The target is a DinB family protein from Chloroflexota.

Target sequence: MTLPQPLADVLAVLASTPTTLAHLVAEADDARLDDADREGWTPRLWLAWFRDEEVLALRPGLERMLAEPEPVLHVLDRAAWPAGRHRTRDRKEHILADFALHRQSTLAIVRALEPRHLERRGLLAGEPVTVAAYLEGWAAHDLARVRRLEAALGETLADVLERRRRMVEEYRRVDEG

Starting binder sequence: LSEEMKKLYELLDNADPDDEDDLEKVQEAFDELKDRIEEIIENTDNEDIIEWLESILEYFKELINELKQ

Predicted starting complex, target first:
């Protein structure tokens, strides 16, 4: 069975997101994780949002489209998401592990999809969308949420990876010297 | 919405970045997707759905930018 090209690209994004989150916050202490932006969002809240939106809305939406004809898709309302706003004690490592585990379950479903499944539909704000479009939107949503986390941290994934590269190079110079 | 996204993705997947006709078709398909998304946004006041739809535009913008590199 050969995956359609759009699905392969979606899978690449969805599969990489847990690692991207881990990289972005690897060096963040609690003070950094709890530094709120002007809207009151913190890096910790964005991590918790990744976990909660996956379990409460995104994966159930996919599962319902596969099981029911044209379900009305639930979009979790961040303004009414009280659990995320009350999770100031969630440990970074716990959130990351939970999200990665939930994403593994999501990926298992996506990898098992056949072409006929990609044409099943749901209703997003009254708009019919196929599973294929929903998954592309999900990949886009992952990338948008990563950008929100990057903004909250004040640095991008590229910044983090470049800093790590410089640290490894400096360590090698000290060892050789 | 799905039809516009499918058309754009297929054009992107098959486009030759050195072929001006291919790039023009990609741009036209993106404009169609954008028009459809803006129409849907006008008919909803749900901010999370609007963000979802705007993220789709950003996603395809980046795919187009990658094609041109």
């Amino acid at each position: 069975m050969t995956l359609p090209q759009p699905l392969a690209d979606v899978l690449a994004v969805l599969a990489s997101t847990p690692t991207t989150l881990a990289h972005l916050v690897a060096e963040a202490d609690d003070a950094r994780l709890d530094d709120a932006d002007r809207e009151g969002w913190t890096p910790r809240l964005w991590l918790a949002w990744f976990r909660d939106e996956e379990v409460l809305a995104l994966r159930p939406g996919l599962e319902r489209m596969l099981a029911e004809p044209e379900p009305v898709l639930h979009v979790l309302d961040r303004a009414a998401w009280p659990a995320g706003r009350h999770r100031t004690r969630d440990r970074k490592e716990h959130i990351l592990a939970d999200f990665a585990l939930h994403r593994q379950s999501t990926l298992a479903i996506v990898r098992a999809l056949e072409p006929r499944h990609l044409e099943r539909r749901g209703l997003l704000a009254g708009e019919p969308v196929t599973v294929a479009a929903y998954l592309e939107g999900w990949a886009a949503h992952d990338l948008a949420r990563v950008r929100r986390l990057e903004a909250a941290l004040g640095e991008t994934l590229a910044d983090v990876l470049e800093r790590r590269r410089r640290m490894v190079e400096e360590y090698r110079r000290v060892d050789e010297g | 919405l799905s039809e516009e996204m499918k058309k754009l993705y297929e054009l992107l997947d098959n486009a030759d970045p050195d072929d001006e006709d291919d790039l023009e078709k990609v741009q036209e398909a993106f404009d169609e997707l954008k028009d459809r998304i803006e129409e849907i946004i006008e008919n909803t006041d749900n901010e999370d759905i609007i963000e979802w739809l705007e993220s789709i535009l950003e996603y395809f913008k980046e795919l187009i930018n990658e094609l041109k590199q």

All structures and binding changes described here were computed rather than measured, and reflect how a structure prediction model judged each variant's interface.

Introduced into the starting binder, I49F and S55A were a large predicted setback for binding. In the binder's third helix, Ile49 had rested against target Val75 and Ala125, and Ser55 against Ala140. The mutant could not be placed reliably on the target, so neither change could be singled out, and the starting design remained the baseline.

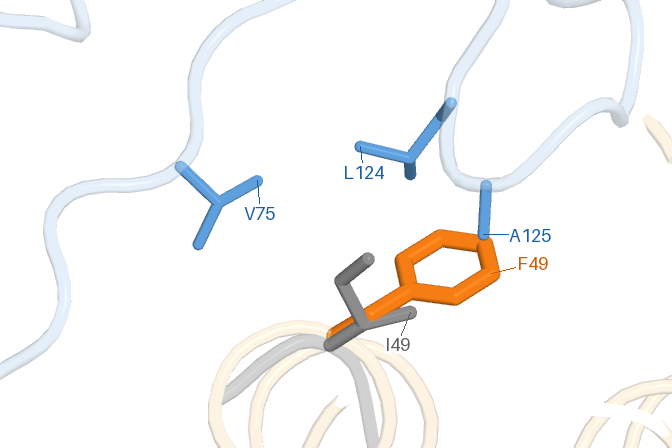
I49F overlaid on the baseline pose near target Val75, Leu124 and Ala125, with the old side chain gray, the new one orange and target residues blue. In every panel, a dashed line is a polar contact in that particular model; a bond that most other predictions lack is treated as absent in the text.

With D48E and Y59I, the binder was predicted to bind far less tightly, and its position became uncertain. Binder Asp48 had formed a salt bridge and a backbone hydrogen bond with target Arg78, despite the like charge of nearby Asp77, while Tyr59 had covered target Ala140 and Leu143. A longer acid or a shorter, branched side chain may have fitted these sites poorly.

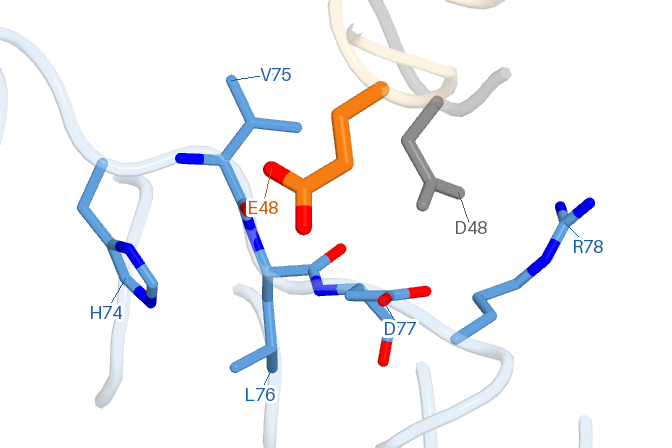
D48E overlaid on the baseline pose beside target Val75, Asp77 and Arg78.

In the L1M and R36M mutant, the modelled hold on the target was much weaker, with no dependable binding mode. Both original residues had engaged target Glu127: Leu1 through packing and a backbone hydrogen bond, and Arg36, in the second helix, through a salt bridge that uncharged methionine could not reproduce.

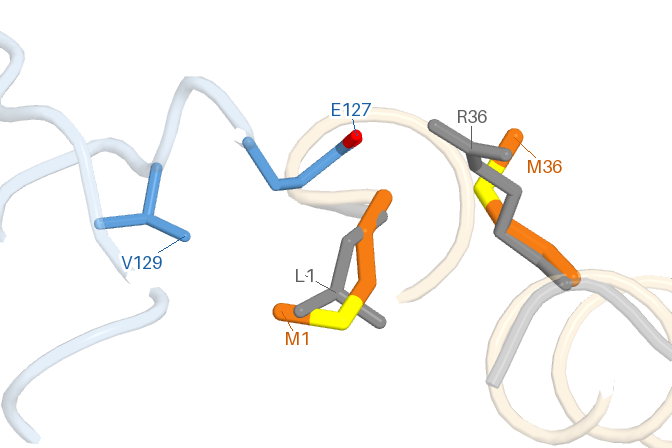
L1M and R36M with target Glu127 and Val129.

The pair Y9N and W52H was a severe setback for predicted binding and left the complex ill-defined. Tyr9, in the binder's first helix, had lain against target Gln5 and Pro6 and hydrogen-bonded to Asp9. Binder Trp52 had nestled among target Leu58, Tyr134, Gly137, Trp138 and His141. Both replacements were smaller and more polar, and probably buried less surface.

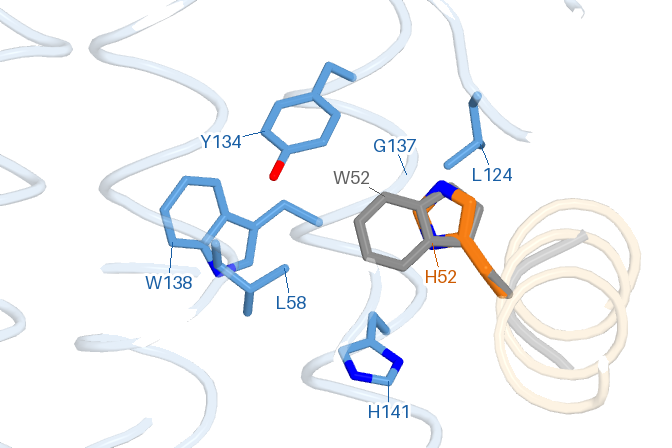
W52H overlaid on the baseline pose among target Leu58, Tyr134, Trp138 and His141.

With W52Y and Y59M, the binder again appeared to bind far less tightly in the model, which found no convincing placement. Tyrosine kept position 52 aromatic but lacked the breadth of tryptophan, and methionine removed the ring over target Ala140 and Leu143. Either loss could have been responsible.

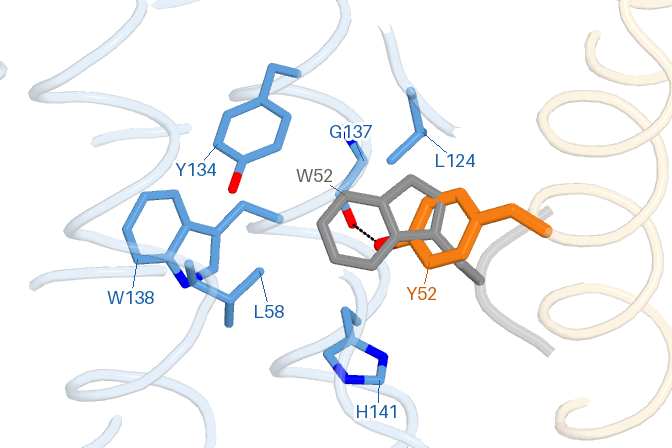
W52Y among target Leu58, Tyr134, Gly137, Trp138 and His141.

In the D48S and E51R mutant, the computed hold was much weaker and the binding geometry unresolved. Binder Glu51 had paired with target Arg78 and Arg148. Reversing its charge while removing that of Asp48 plausibly turned attraction to these arginines into repulsion.

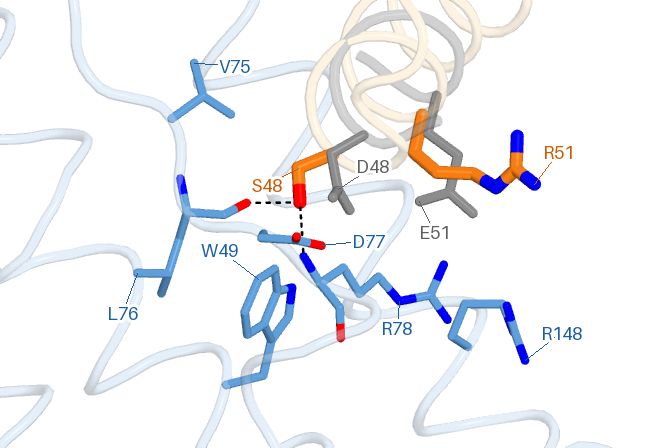
D48S and E51R near target Asp77, Arg78 and Arg148.

Introduced together, D48F and I49F were a large predicted improvement, and this mutant became the baseline. Phe48 gave up the bonds to target Arg78, escaped the repulsion from Asp77 and settled against Val75 and Leu124. Phe49 kept target Ala125 and exchanged Val75 for Leu124 and Glu127, while binder Trp52 also reached Leu124. The rings apparently formed a nonpolar cluster worth more than the lost salt bridge. Since I49F had fared badly alongside S55A, the accompanying change evidently mattered.

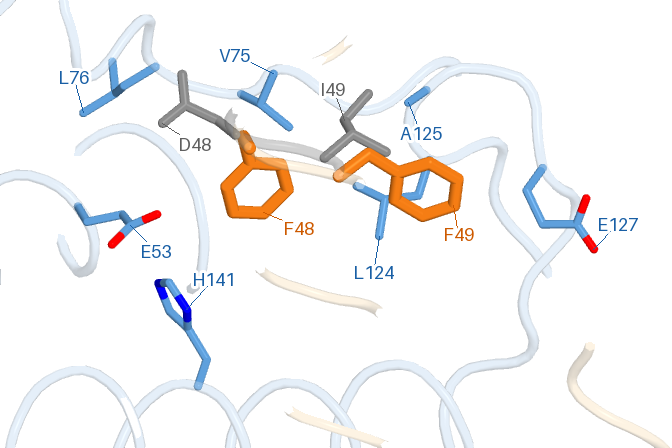
D48F and I49F with target Val75, Leu124, Ala125 and Glu127.

With R36L and F48Y, the binder was expected to bind less tightly than the new baseline. Leu36 lost the salt bridge to target Glu127 and found no lasting partner. Tyr48 stayed on target Val75 but left Leu124 for Trp49, Glu53 and Leu76, hydrogen-bonding to Glu53. That bond did not appear to compensate for the combined losses.

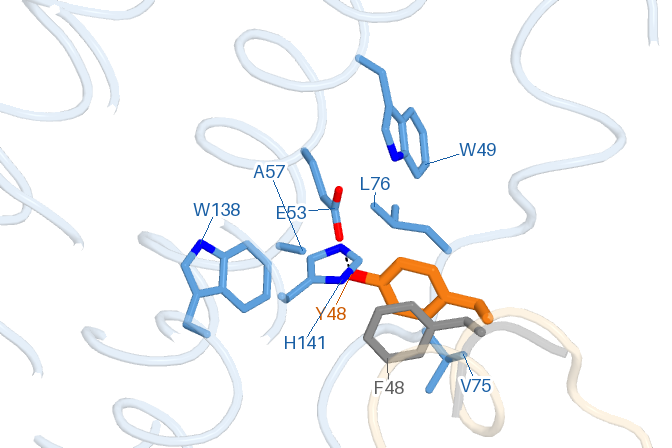
F48Y, from the mutant with R36L, near target Trp49, Glu53, Val75 and Leu76.

In the K6R and F48Y mutant, the predicted hold was also weaker. Binder Lys6 had only grazed target Glu119, whereas Arg6 formed a salt bridge with it. Tyr48 shifted as before, and binder Glu51 lost its pairing with target Arg148. Although never tested alone, F48Y was common to both setbacks, suggesting that its hydroxyl drew the ring away from a better position on target Leu124.

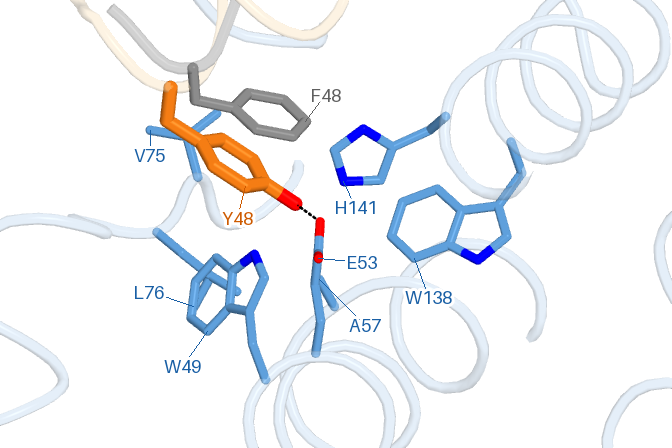
F48Y, from the mutant with K6R, near target Trp49, Glu53, Val75 and Leu76.

The changes L1F and Y59K were a setback for modelled binding. Phe1 lay against target Glu127 and Val129 but lacked the backbone hydrogen bond of Leu1. Lys59 retained target Ala140 and Leu143 and added a salt bridge to Glu136. Elsewhere, binder Phe48 gained target His141 while Trp52 lost Leu58. The lost hydrogen bond and altered tryptophan packing may have outweighed the additions.

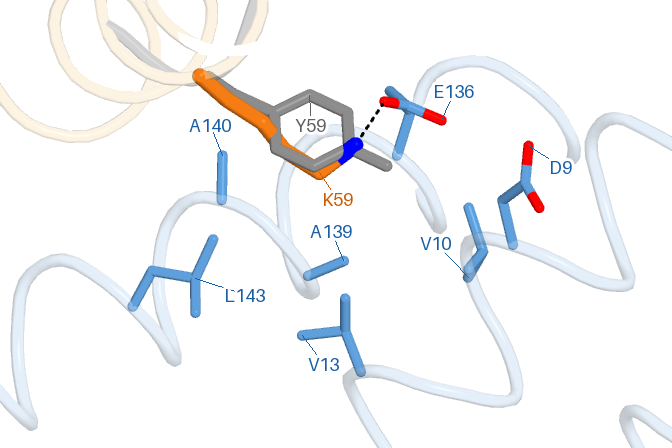
Y59K beside target Glu136, Ala140 and Leu143.

With I40L and L63K, the binder was predicted to bind more tightly, and both changes entered the baseline. Leu40, in the second helix, leaned on target Glu127 as isoleucine had. Binder Leu63 had made no consistent contact, whereas Lys63 formed a salt bridge with target Asp9, and Phe48 additionally reached target His141. The new charge pair offered a plausible explanation, although its effect was not isolated.

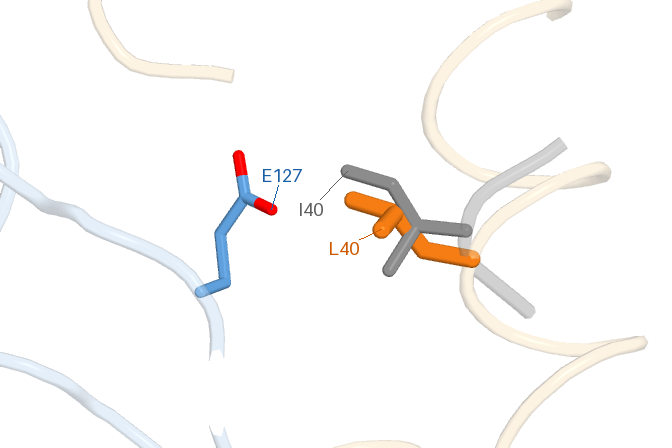
I40L next to target Glu127.

In the Y9M and E51Q mutant, the computed hold was essentially unchanged, and the baseline was retained. Binder Tyr9 had by then been hydrogen-bonding to the backbone of target Gln5; Met9 abandoned that residue, kept Pro6 and reached Glu136. Gln51 lost both arginine salt bridges and only brushed target Arg148. New packing and a hydrogen bond between binder Tyr59 and target Glu136 may have offset these losses.

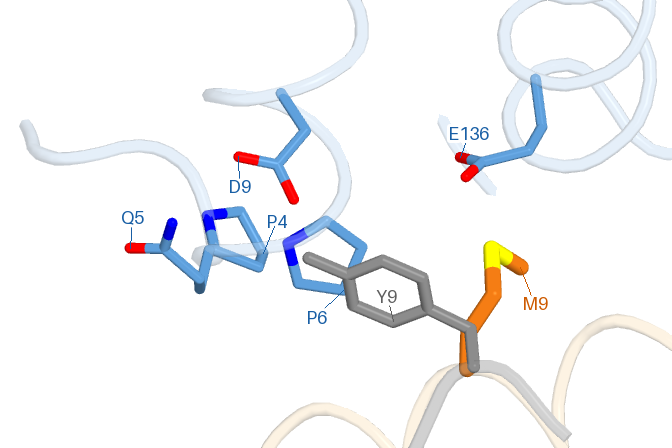
Y9M near target Gln5, Pro6 and Glu136.

Introduced into the baseline, L40I and F60V were a predicted setback. The restored Ile40 still met target Glu127, while Val60 lost the marginal contact of Phe60 with target Glu136. Binder Tyr9 shifted its packing from target Gln5 and Pro6 to Glu136. The large ring at position 60 may have supported neighboring side chains, but the reversion could also have contributed.

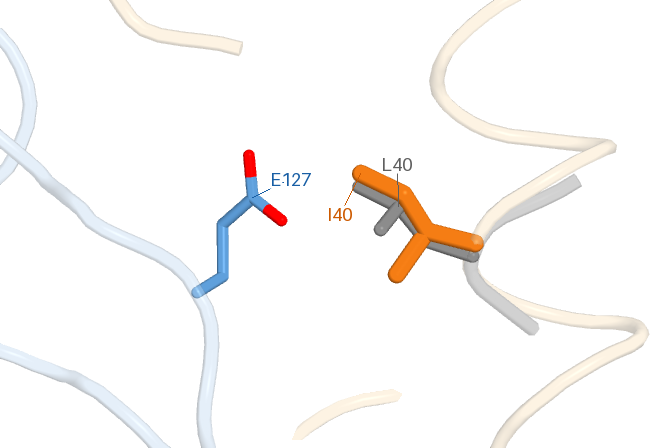
L40I next to target Glu127.

With I56E and F60W, the binder was expected to bind far less tightly, and no trustworthy arrangement emerged. Binder Ile56 had sat against target Gly137, which has no side chain to balance a charge. Glutamate was probably costly to bury there, and the bulkier Trp60 may have caused crowding near target Glu136.

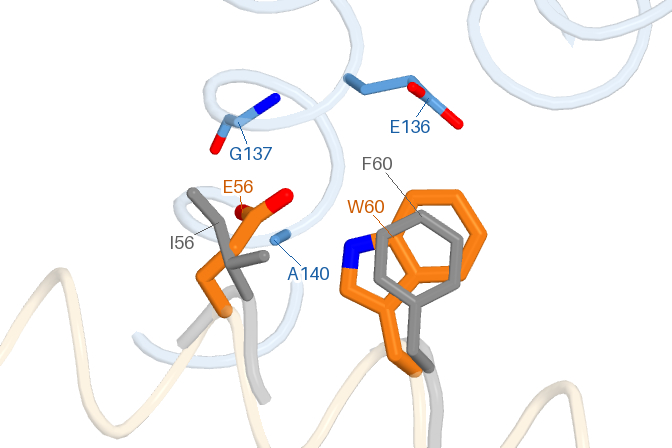
I56E and F60W overlaid on the baseline pose near target Glu136, Gly137 and Ala140.

In the L1I and E51Y mutant, the modelled hold was about the same, so neither change was adopted. Ile1 preserved the packing and backbone hydrogen bond with target Glu127. Tyr51 replaced the salt bridges to target Arg78 and Arg148 with packing against Arg148, again suggesting that a negative charge was dispensable here.

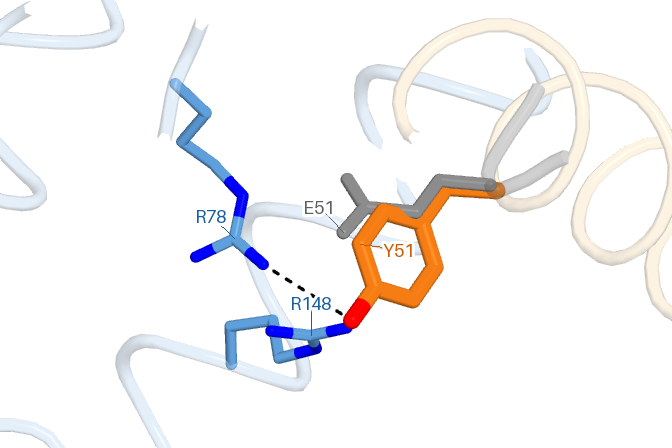
E51Y with target Arg78 and Arg148.

The best design overall carried I40L, D48F, I49F and L63K. Its interface was modelled with confidence, and its predicted binding was far better than that of the starting binder.

Final binder sequence: LSEEMKKLYELLDNADPDDEDDLEKVQEAFDELKDRIEELIENTDNEFFIEWLESILEYFKEKINELKQ

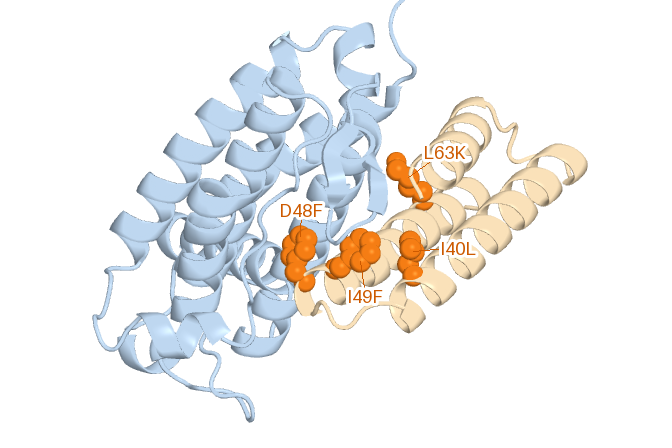
The final complex, with the target pale blue, the binder pale orange and the side chains changed from the start as orange spheres.

Taken together, the predictions favored an interface carried by the binder's third helix: phenylalanines at 48 and 49 around target Leu124, tryptophan at 52 against Leu58, Tyr134, Trp138 and His141, nonpolar isoleucine at 56 over Gly137, and tyrosine at 59 over Ala140 and Leu143. Around this core, they favored Arg36, Leu40 and an aliphatic residue at position 1 facing target Glu127, a retained Phe60, and Lys63 opposite target Asp9. Binder positions 9 and 51 were more permissive, accepting methionine at the former and glutamine or tyrosine at the latter in the pairs tested. Because all changes came in pairs, the features to avoid remained inferences: a smaller ring at 52, a hydroxyl on the ring at 48, an acid at 56, a positive charge at 51, and loss of the charge at 36 or the ring at 59.